# Substitutions in a minibinder against a Streptomyces discoidin domain-containing protein

Target, a Streptomyces discoidin domain-containing protein (possibly one domain of it): MFLVVLALVAWLARAQLSELFTFAEDSAGDPKPLHPTQARASSQARSHGAQAAFDGFNNRYWAPAAPGSGTGQYLEAGFEHPVRLRKLLITSGSSAKPDEFLRQARPSEITVTLVSAQGERTTKDLHLDDTPGQQSFDVQGSDVTRVRLTVQAAYGARQDRRVAIAEVEFFGRQ

Starting minibinder, 84 residues: DEESYNFALAVAESRGVSLDDLDPDEGWAYMRLPRSFDGKGGRAKYEGYIVAEYDEETGKFYPELVDEEEAKRLEKEADERKRQ

Co-folded model of the target and the binder:
Amino acid sequence: MFLVVLALVAWLARAQLSELFTFAEDSAGDPKPLHPTQARASSQARSHGAQAAFDGFNNRYWAPAAPGSGTGQYLEAGFEHPVRLRKLLITSGSSAKPDEFLRQARPSEITVTLVSAQGERTTKDLHLDDTPGQQSFDVQGSDVTRVRLTVQAAYGARQDRRVAIAEVEFFGRQ
Amino acid sequence: DEESYNFALAVAESRGVSLDDLDPDEGWAYMRLPRSFDGKGGRAKYEGYIVAEYDEETGKFYPELVDEEEAKRLEKEADERKRQ
């Protein structure tokens, strides 16, 4: 009895791990997730630090310390090794949930700055729709070590709200 | 389930996340495990989820690896409890 239960649990756990490991093979042509190892922000509200935008938890967000539109405030991700960036996915606002999405301000314009291993900088301006959930953007760079998202404007800015970014995901190749 | 817990904890640690930093007032936290970006569909694909539920008796979050359908079910149940 006990050995059969252990074998079943081990078999199920191996199946879950096998699914994860086929990721690289199934995605030979598709961009792969890129995980930053460093997170910074220009400022952060209490309990809403930069790590909350990159940690993958969808009920956490980054917000700058000051209320309002957040114009000029930024998030920055750093990669331990240079990456070939292909896509950014941004979940704007405090949450992807429709009944929570409007509780903070949402970025409407973001300037993305890419920094290469050689120190070269490139920028791309993004326009975001005011919708809950993910929005994807073509943002390409080779040998990228840092990615900065600078908020330029926001929907729903008020003195009792902060611009918020719930999640930023990076896809490409290492 | 101890294996699911240990796997979820290892994933959180690899991303520099401490479960102790989660907000107990939310009662729930979700992490998506991305698999790839589908260029033709314009969306990310995910291979699993880590959900962490707060236990008021122990004061800790207990993470578990779940599939997408279970994650959606748990999120809906949590949202309904929060509204009540």

The binder's first strand ran across the target from the Asp55–Arg60 loop, past Glu167, to a patch formed by Pro31, Lys87, Leu89, Ser136 and Phe171. Its second helix met target Lys97 and Glu100. Every structure and binding outcome described here was computed rather than measured.

1. E26D+G39E changed two binder loops. Glu26 had sat near the like charge of target Glu100, and Gly39 had only grazed target Asp30. The modelled interaction got stronger, and this variant became the baseline. Asp26 hydrogen-bonded to target Asn59, while Glu39 lay against target Pro31 and Lys87 and formed a salt bridge with Arg86. These gains probably outweighed placing an acid near Asp30, though neither substitution was tested alone.

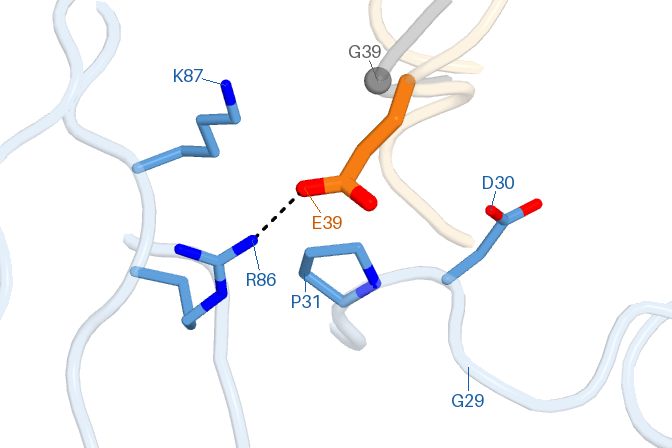
G39E beside target Asp30, Pro31, Arg86 and Lys87, with the old side chain gray, the new one orange and target residues blue. Only one of the repeated predictions is pictured each time, with dashes for its possible hydrogen bonds; only those that persist from model to model count as bonds in the text.

2. In F37L+D79Q, the first substitution replaced a strand residue that covered target Pro31, Lys87, Leu89, Ser136 and Phe171 and shared a backbone hydrogen bond with Pro31. The second replaced a helix acid paired with target Lys97. The variant came out far behind in the prediction and could not be placed reliably. Leucine may have underfilled the patch, but removing the charge could also have contributed.

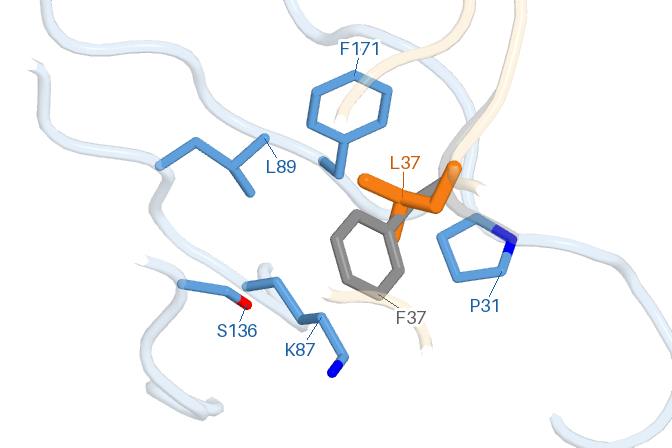
F37L among target Pro31, Lys87, Leu89, Ser136 and Phe171.

3. E39K+A44L reversed the charge facing target Arg86 and enlarged a second-strand alanine that rested on target Phe171. The pair was computed to be highly unfavorable, leaving no dependable binding mode. Lysine could have been repelled by target Arg86 and Lys87, leucine could have crowded Phe171, or both.

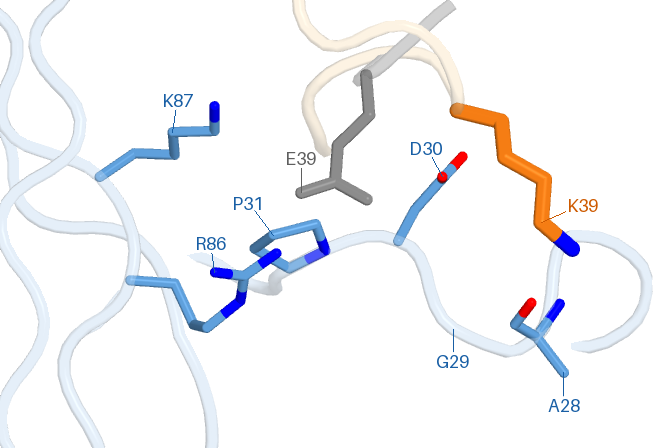
E39K, overlaid on the baseline pose, near target Asp30, Pro31, Arg86 and Lys87.

4. R32E altered a first-strand arginine that touched target Gln134 and formed a salt bridge with Glu167. It was expected to reduce affinity sharply. No convincing complex emerged, most likely because an attractive charge pair had become two opposed carboxylates. Here the loss could be assigned to a single position.

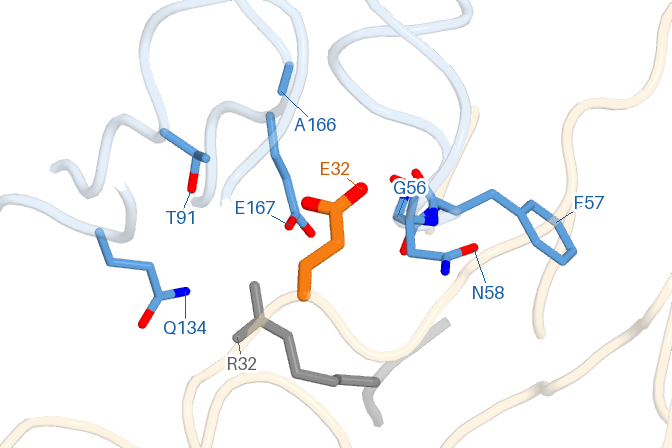
R32E, overlaid on the baseline pose, with target Asn58, Gln134 and Glu167.

5. Y30M replaced a first-strand tyrosine that leaned on target Asn58 and hydrogen-bonded to it. The variant came out ahead in the prediction and was carried forward. Met30 retained only the bond between the two backbones, so the contacts did not explain the gain. Perhaps the bulky ring had fitted awkwardly against this loop.

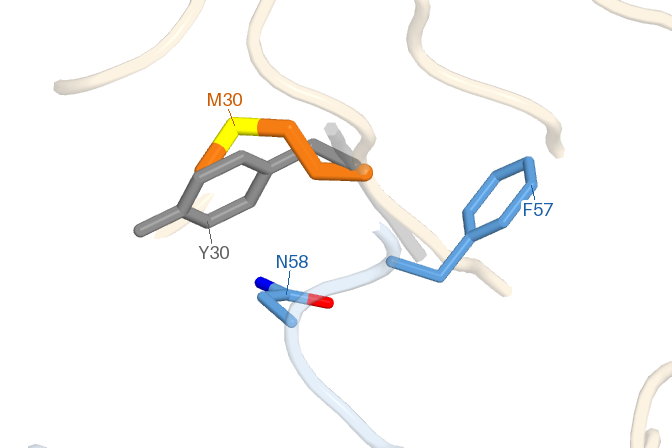
Y30M next to target Phe57 and Asn58.

6. D79E lengthened the second-helix acid paired with target Lys97. Predicted affinity hardly moved, and the baseline kept Asp79. Glu79 preserved the salt bridge and packed against the lysine, but binder Glu75 lost its own hold on that residue. One contact seemed to have been traded for another.

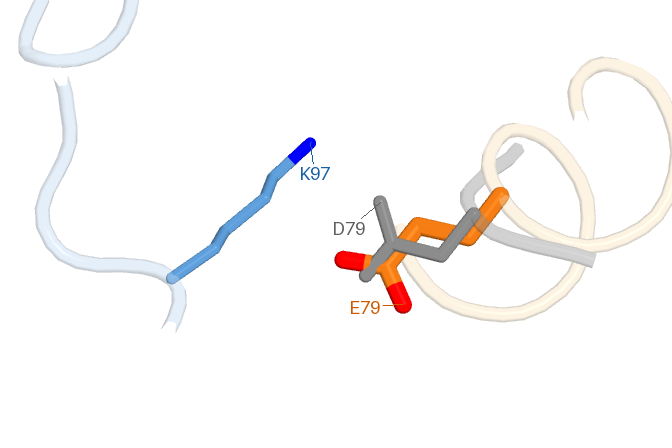
D79E and target Lys97, with the earlier binder overlaid on the new pose.

7. F37Y added a hydroxyl to the binder ring seated in the patch around target Leu89 and Phe171. The change was computed to be about neutral and was not retained. Tyr37 kept all the phenylalanine's contacts and added a hydrogen bond to target Ser136. That bond may only have repaid the cost of taking the hydroxyl out of water.

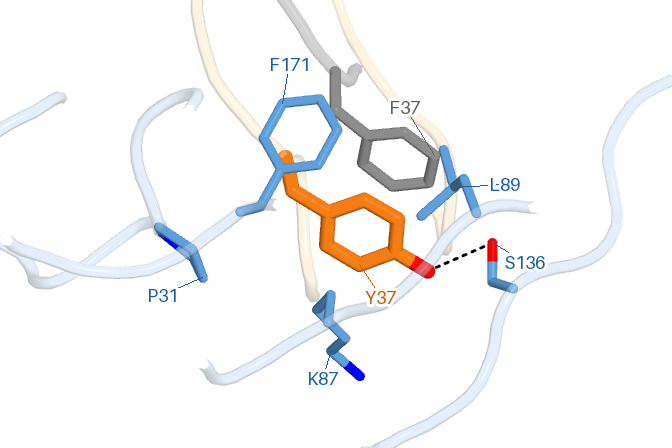
F37Y among target Pro31, Lys87, Leu89, Ser136 and Phe171.

8. A12I+A29Y enlarged two binder alanines. Ala12, in the first helix, had made no consistent contact, while Ala29, in the first strand, had touched target Phe57. Together they were expected to enhance affinity, and both entered the baseline. Ile12 now reached Phe57, and Tyr29 lay against both Phe57 and Arg60. Binder Arg15 also gained contact with target Asp55, and binder Met30 a backbone hydrogen bond to target Asn59. Fuller burial of the Phe57 ring was a plausible reason for the joint gain.

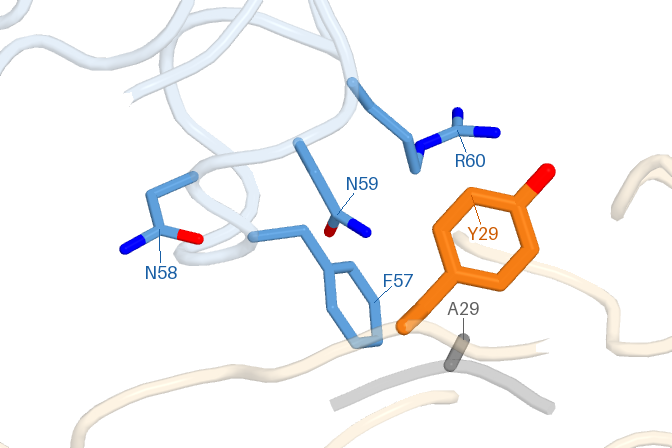
A29Y alongside target Phe57, Asn58, Asn59 and Arg60.

9. M30S+R35K changed two first-strand residues. Met30 had made backbone hydrogen bonds with target Asn58 and Asn59, and Arg35 had skimmed target Lys32 and Pro33. The prediction came out about level, so the baseline stood. Ser30 kept those bonds and Lys35 remained peripheral. This suggested that the earlier gain at position 30 owed more to removing tyrosine than to adding methionine.

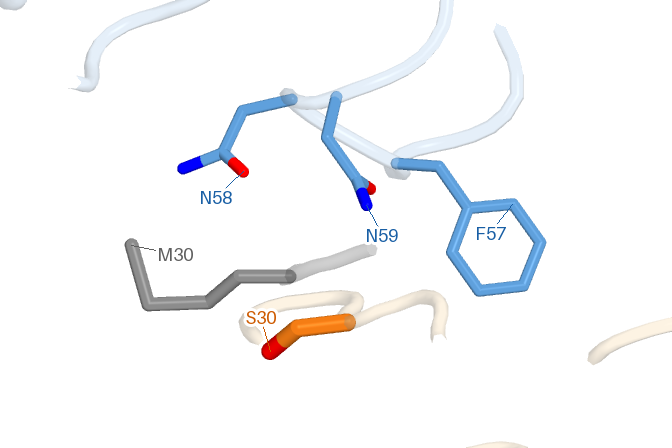
M30S beside target Phe57, Asn58 and Asn59.

10. R15L+A44L put leucines in the binder's first helix and second strand. Arg15 had made a backbone hydrogen bond with target Gln51 and touched Asp55, while Ala44 had sat against target Phe171. The modelled interaction got much weaker, with no trustworthy placement. Both variants containing Leu44 had now fared badly, hinting at limited room, but losing the arginine's contacts could equally have mattered here.

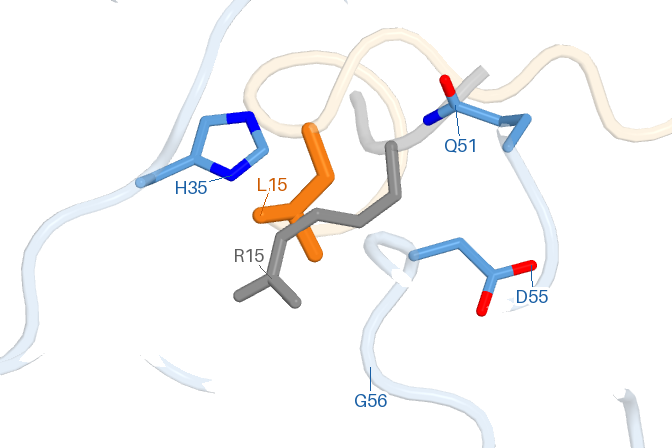
R15L near target His35, Gln51, Asp55 and Gly56.

11. L22Y+E39V altered two binder loop residues: Leu22, which touched target Arg60, and Glu39, which engaged target Pro31, Arg86 and Lys87. The variant fell far behind in the prediction. The binder shifted, with Tyr22 hydrogen-bonding to target Asp55 and lying against it and Phe57, while Val39 merely brushed target Asp30. Binder Arg15 lost its contacts, and binder Asp79 approached the like charge of target Glu100. The tyrosine's contacts apparently could not offset the lost salt bridge and altered seating.

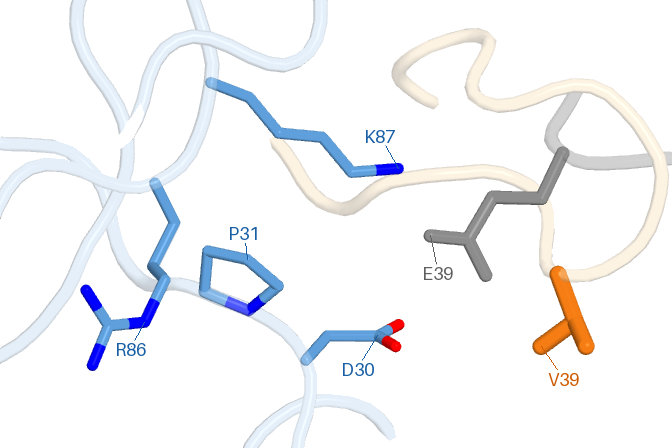
E39V with target Asp30, Pro31, Arg86 and Lys87.

12. Y29T+M31R replaced two first-strand side chains around target Phe57. Tyr29 had also touched target Arg60, and Met31 target Gly56. The combination was computed to be strongly unfavorable. Both replacements still met Phe57, with Thr29 hydrogen-bonding to target Asn59 and Arg31 to the backbone of target Asp55. However, binder Arg15 lost its contacts, and binder Leu22 moved from Arg60 to Phe57. Polar groups were probably poor substitutes for nonpolar cover, and Arg31 may have displaced Arg15.

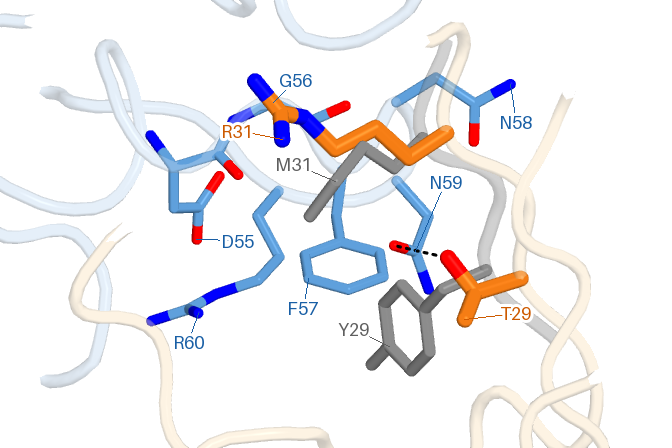
Y29T+M31R along the target loop from Asp55 to Arg60.

13. I12F+A44K enlarged the binder residues touching target Phe57 and Phe171, respectively. It was expected to reduce affinity and was set aside. Phe12 still met Phe57, and Lys44 reached target Leu89, Phe171, Gln134 and Glu169, forming a hydrogen bond and a salt bridge with the latter two. Yet binder Met30 lost its backbone bonds and binder Arg15 its contact with target Asp55. The added bulk may have eased the binder away from that loop.

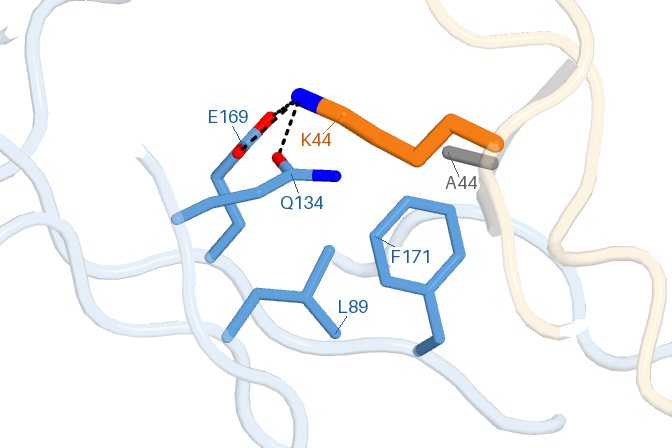
A44K with target Leu89, Gln134, Glu169 and Phe171, the earlier binder overlaid on the new pose.

14. D26E+W28F restored the original glutamate in a binder loop, where Asp26 no longer had a stable contact, and trimmed a strand residue that made a backbone hydrogen bond with target Asn59. The modelled interaction strengthened, giving a new baseline. Phe28 kept that bond and Glu26 also bonded to Asn59, although it sat near target Glu100 and binder Met30 lost its backbone bonds. The contacts gave no clear explanation, though the smaller ring may have settled more easily.

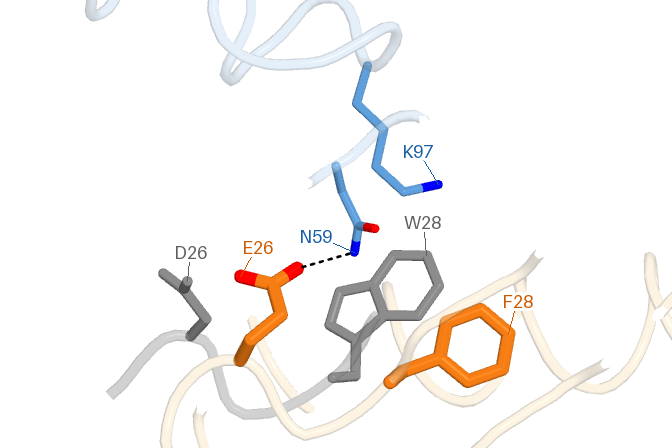
D26E+W28F near target Asn59 and Lys97.

15. M31D+R32N replaced the binder methionine lying on target Gly56 and Phe57, along with the arginine paired with target Glu167. A large drop in affinity was predicted, and the binder's position became uncertain. Putting a carboxylate against an aromatic surface and removing a salt bridge were both likely to be costly, consistent with the earlier variants at these positions.

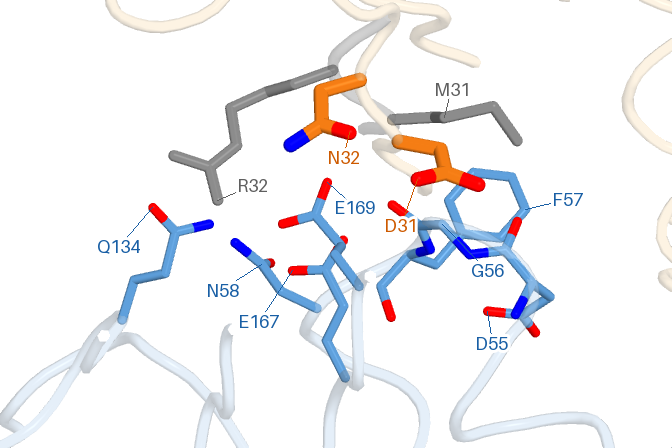
M31D+R32N, overlaid on the baseline pose, with target Gly56, Phe57, Gln134 and Glu167.

16. E3K reversed a first-helix charge that had no persistent contact with the target. The modelled interaction was essentially unchanged, and Glu3 stayed. Lys3 found no steady partner either, presumably because it lay outside the interface.

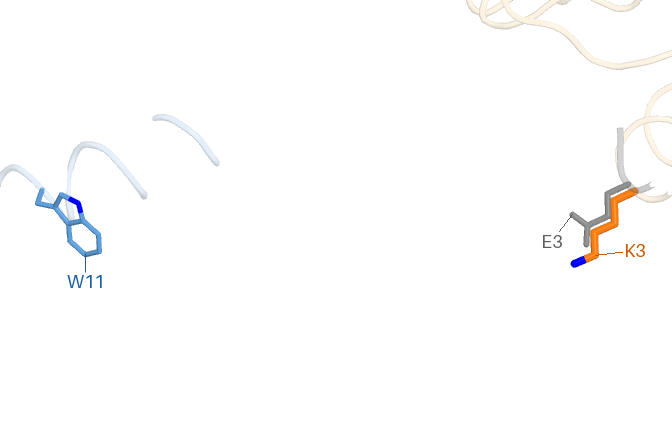
E3K shown with target Trp11.

17. E26L+Y29H replaced the binder glutamate that bonded to target Asn59 near Glu100, and the tyrosine lying against target Phe57, Asn59 and Arg60. The variant roughly tied in the prediction and was not adopted. Leu26 scarcely reached Asn59, but His29 hydrogen-bonded to it while still contacting Phe57 and Arg60. The histidine ring may have covered both roles, with removal of the like charge offsetting any loss.

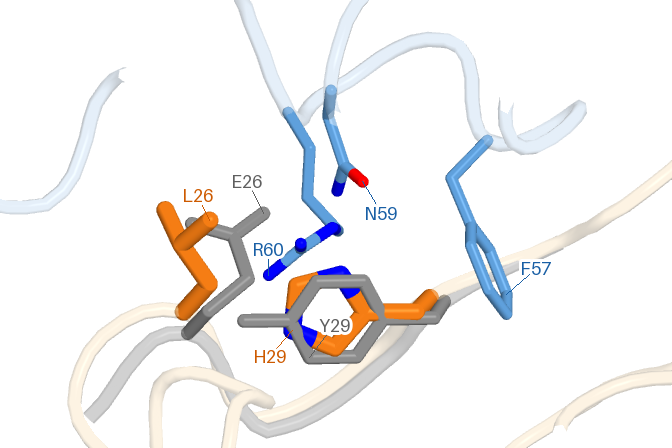
E26L+Y29H beside target Phe57, Asn59 and Arg60.

18. Y29L+S36L changed that same tyrosine and a first-strand serine lying loosely by target residues 30–33 and Phe171. The pair was computed to be unfavorable, so the baseline held. Leu29 still touched target Phe57 and Arg60 but no longer Asn59, and Leu36 gained no firm contact. Binder Met30 regained a backbone bond to target Asn58, and binder Arg32 paired with target Glu169. Against that, binder Glu26 and Lys82 lost their bonds to target Asn59 and Glu100, respectively. A flat ring may suit position 29 better, although Leu36 could have shared the blame.

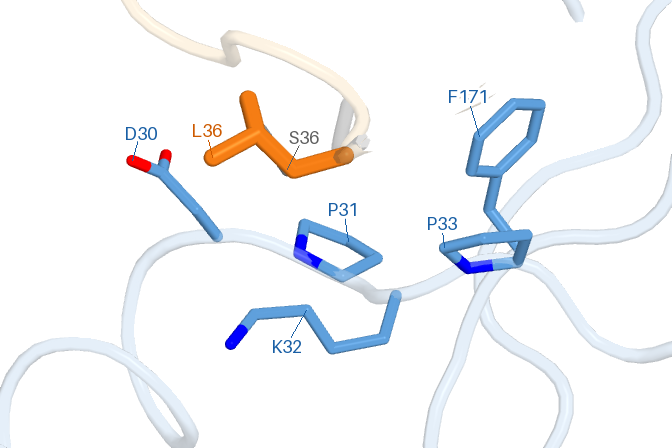
S36L near target Asp30, Pro31, Lys32, Pro33 and Phe171.

The best design was variant 14, which differed from the start by A12I+W28F+A29Y+Y30M+G39E. It came out far ahead of the start in the prediction, with a confidently modelled interface.

Final sequence: DEESYNFALAVIESRGVSLDDLDPDEGFYMMRLPRSFDEKGGRAKYEGYIVAEYDEETGKFYPELVDEEEAKRLEKEADERKRQ

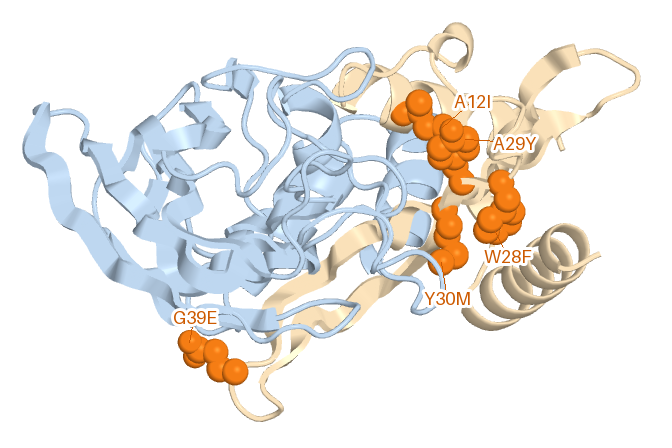
The final complex, with the target pale blue, the binder pale orange and side chains that differ from the start as orange spheres.

Overall, the predictions favored a binder strand with nonpolar packing at both ends and Arg32 between them, facing target Glu167. At one end, they favored covering target Phe57 with binder Ile12, Met31 and a ring at position 29, tyrosine or possibly histidine, while binder Arg15 held target Gln51 and Asp55. Nearby, methionine was preferred to tyrosine at binder position 30, serine appeared tolerated, and Phe28 did well together with Glu26. At the other end, they favored phenylalanine or tyrosine at binder position 37 against target Leu89 and Phe171, a glutamate at 39 facing target Arg86, and a small residue at 44.

The clearest thing to avoid was an acid at binder position 32. Paired substitutions also argued, less directly, against charge at 31, bulk at 44, and losing Arg15, the ring at 37 or the acid at 39. Extra hydrogen bonds and salt bridges often brought no predicted benefit, particularly when they came at the expense of contacts with the target's Asp55–Arg60 loop.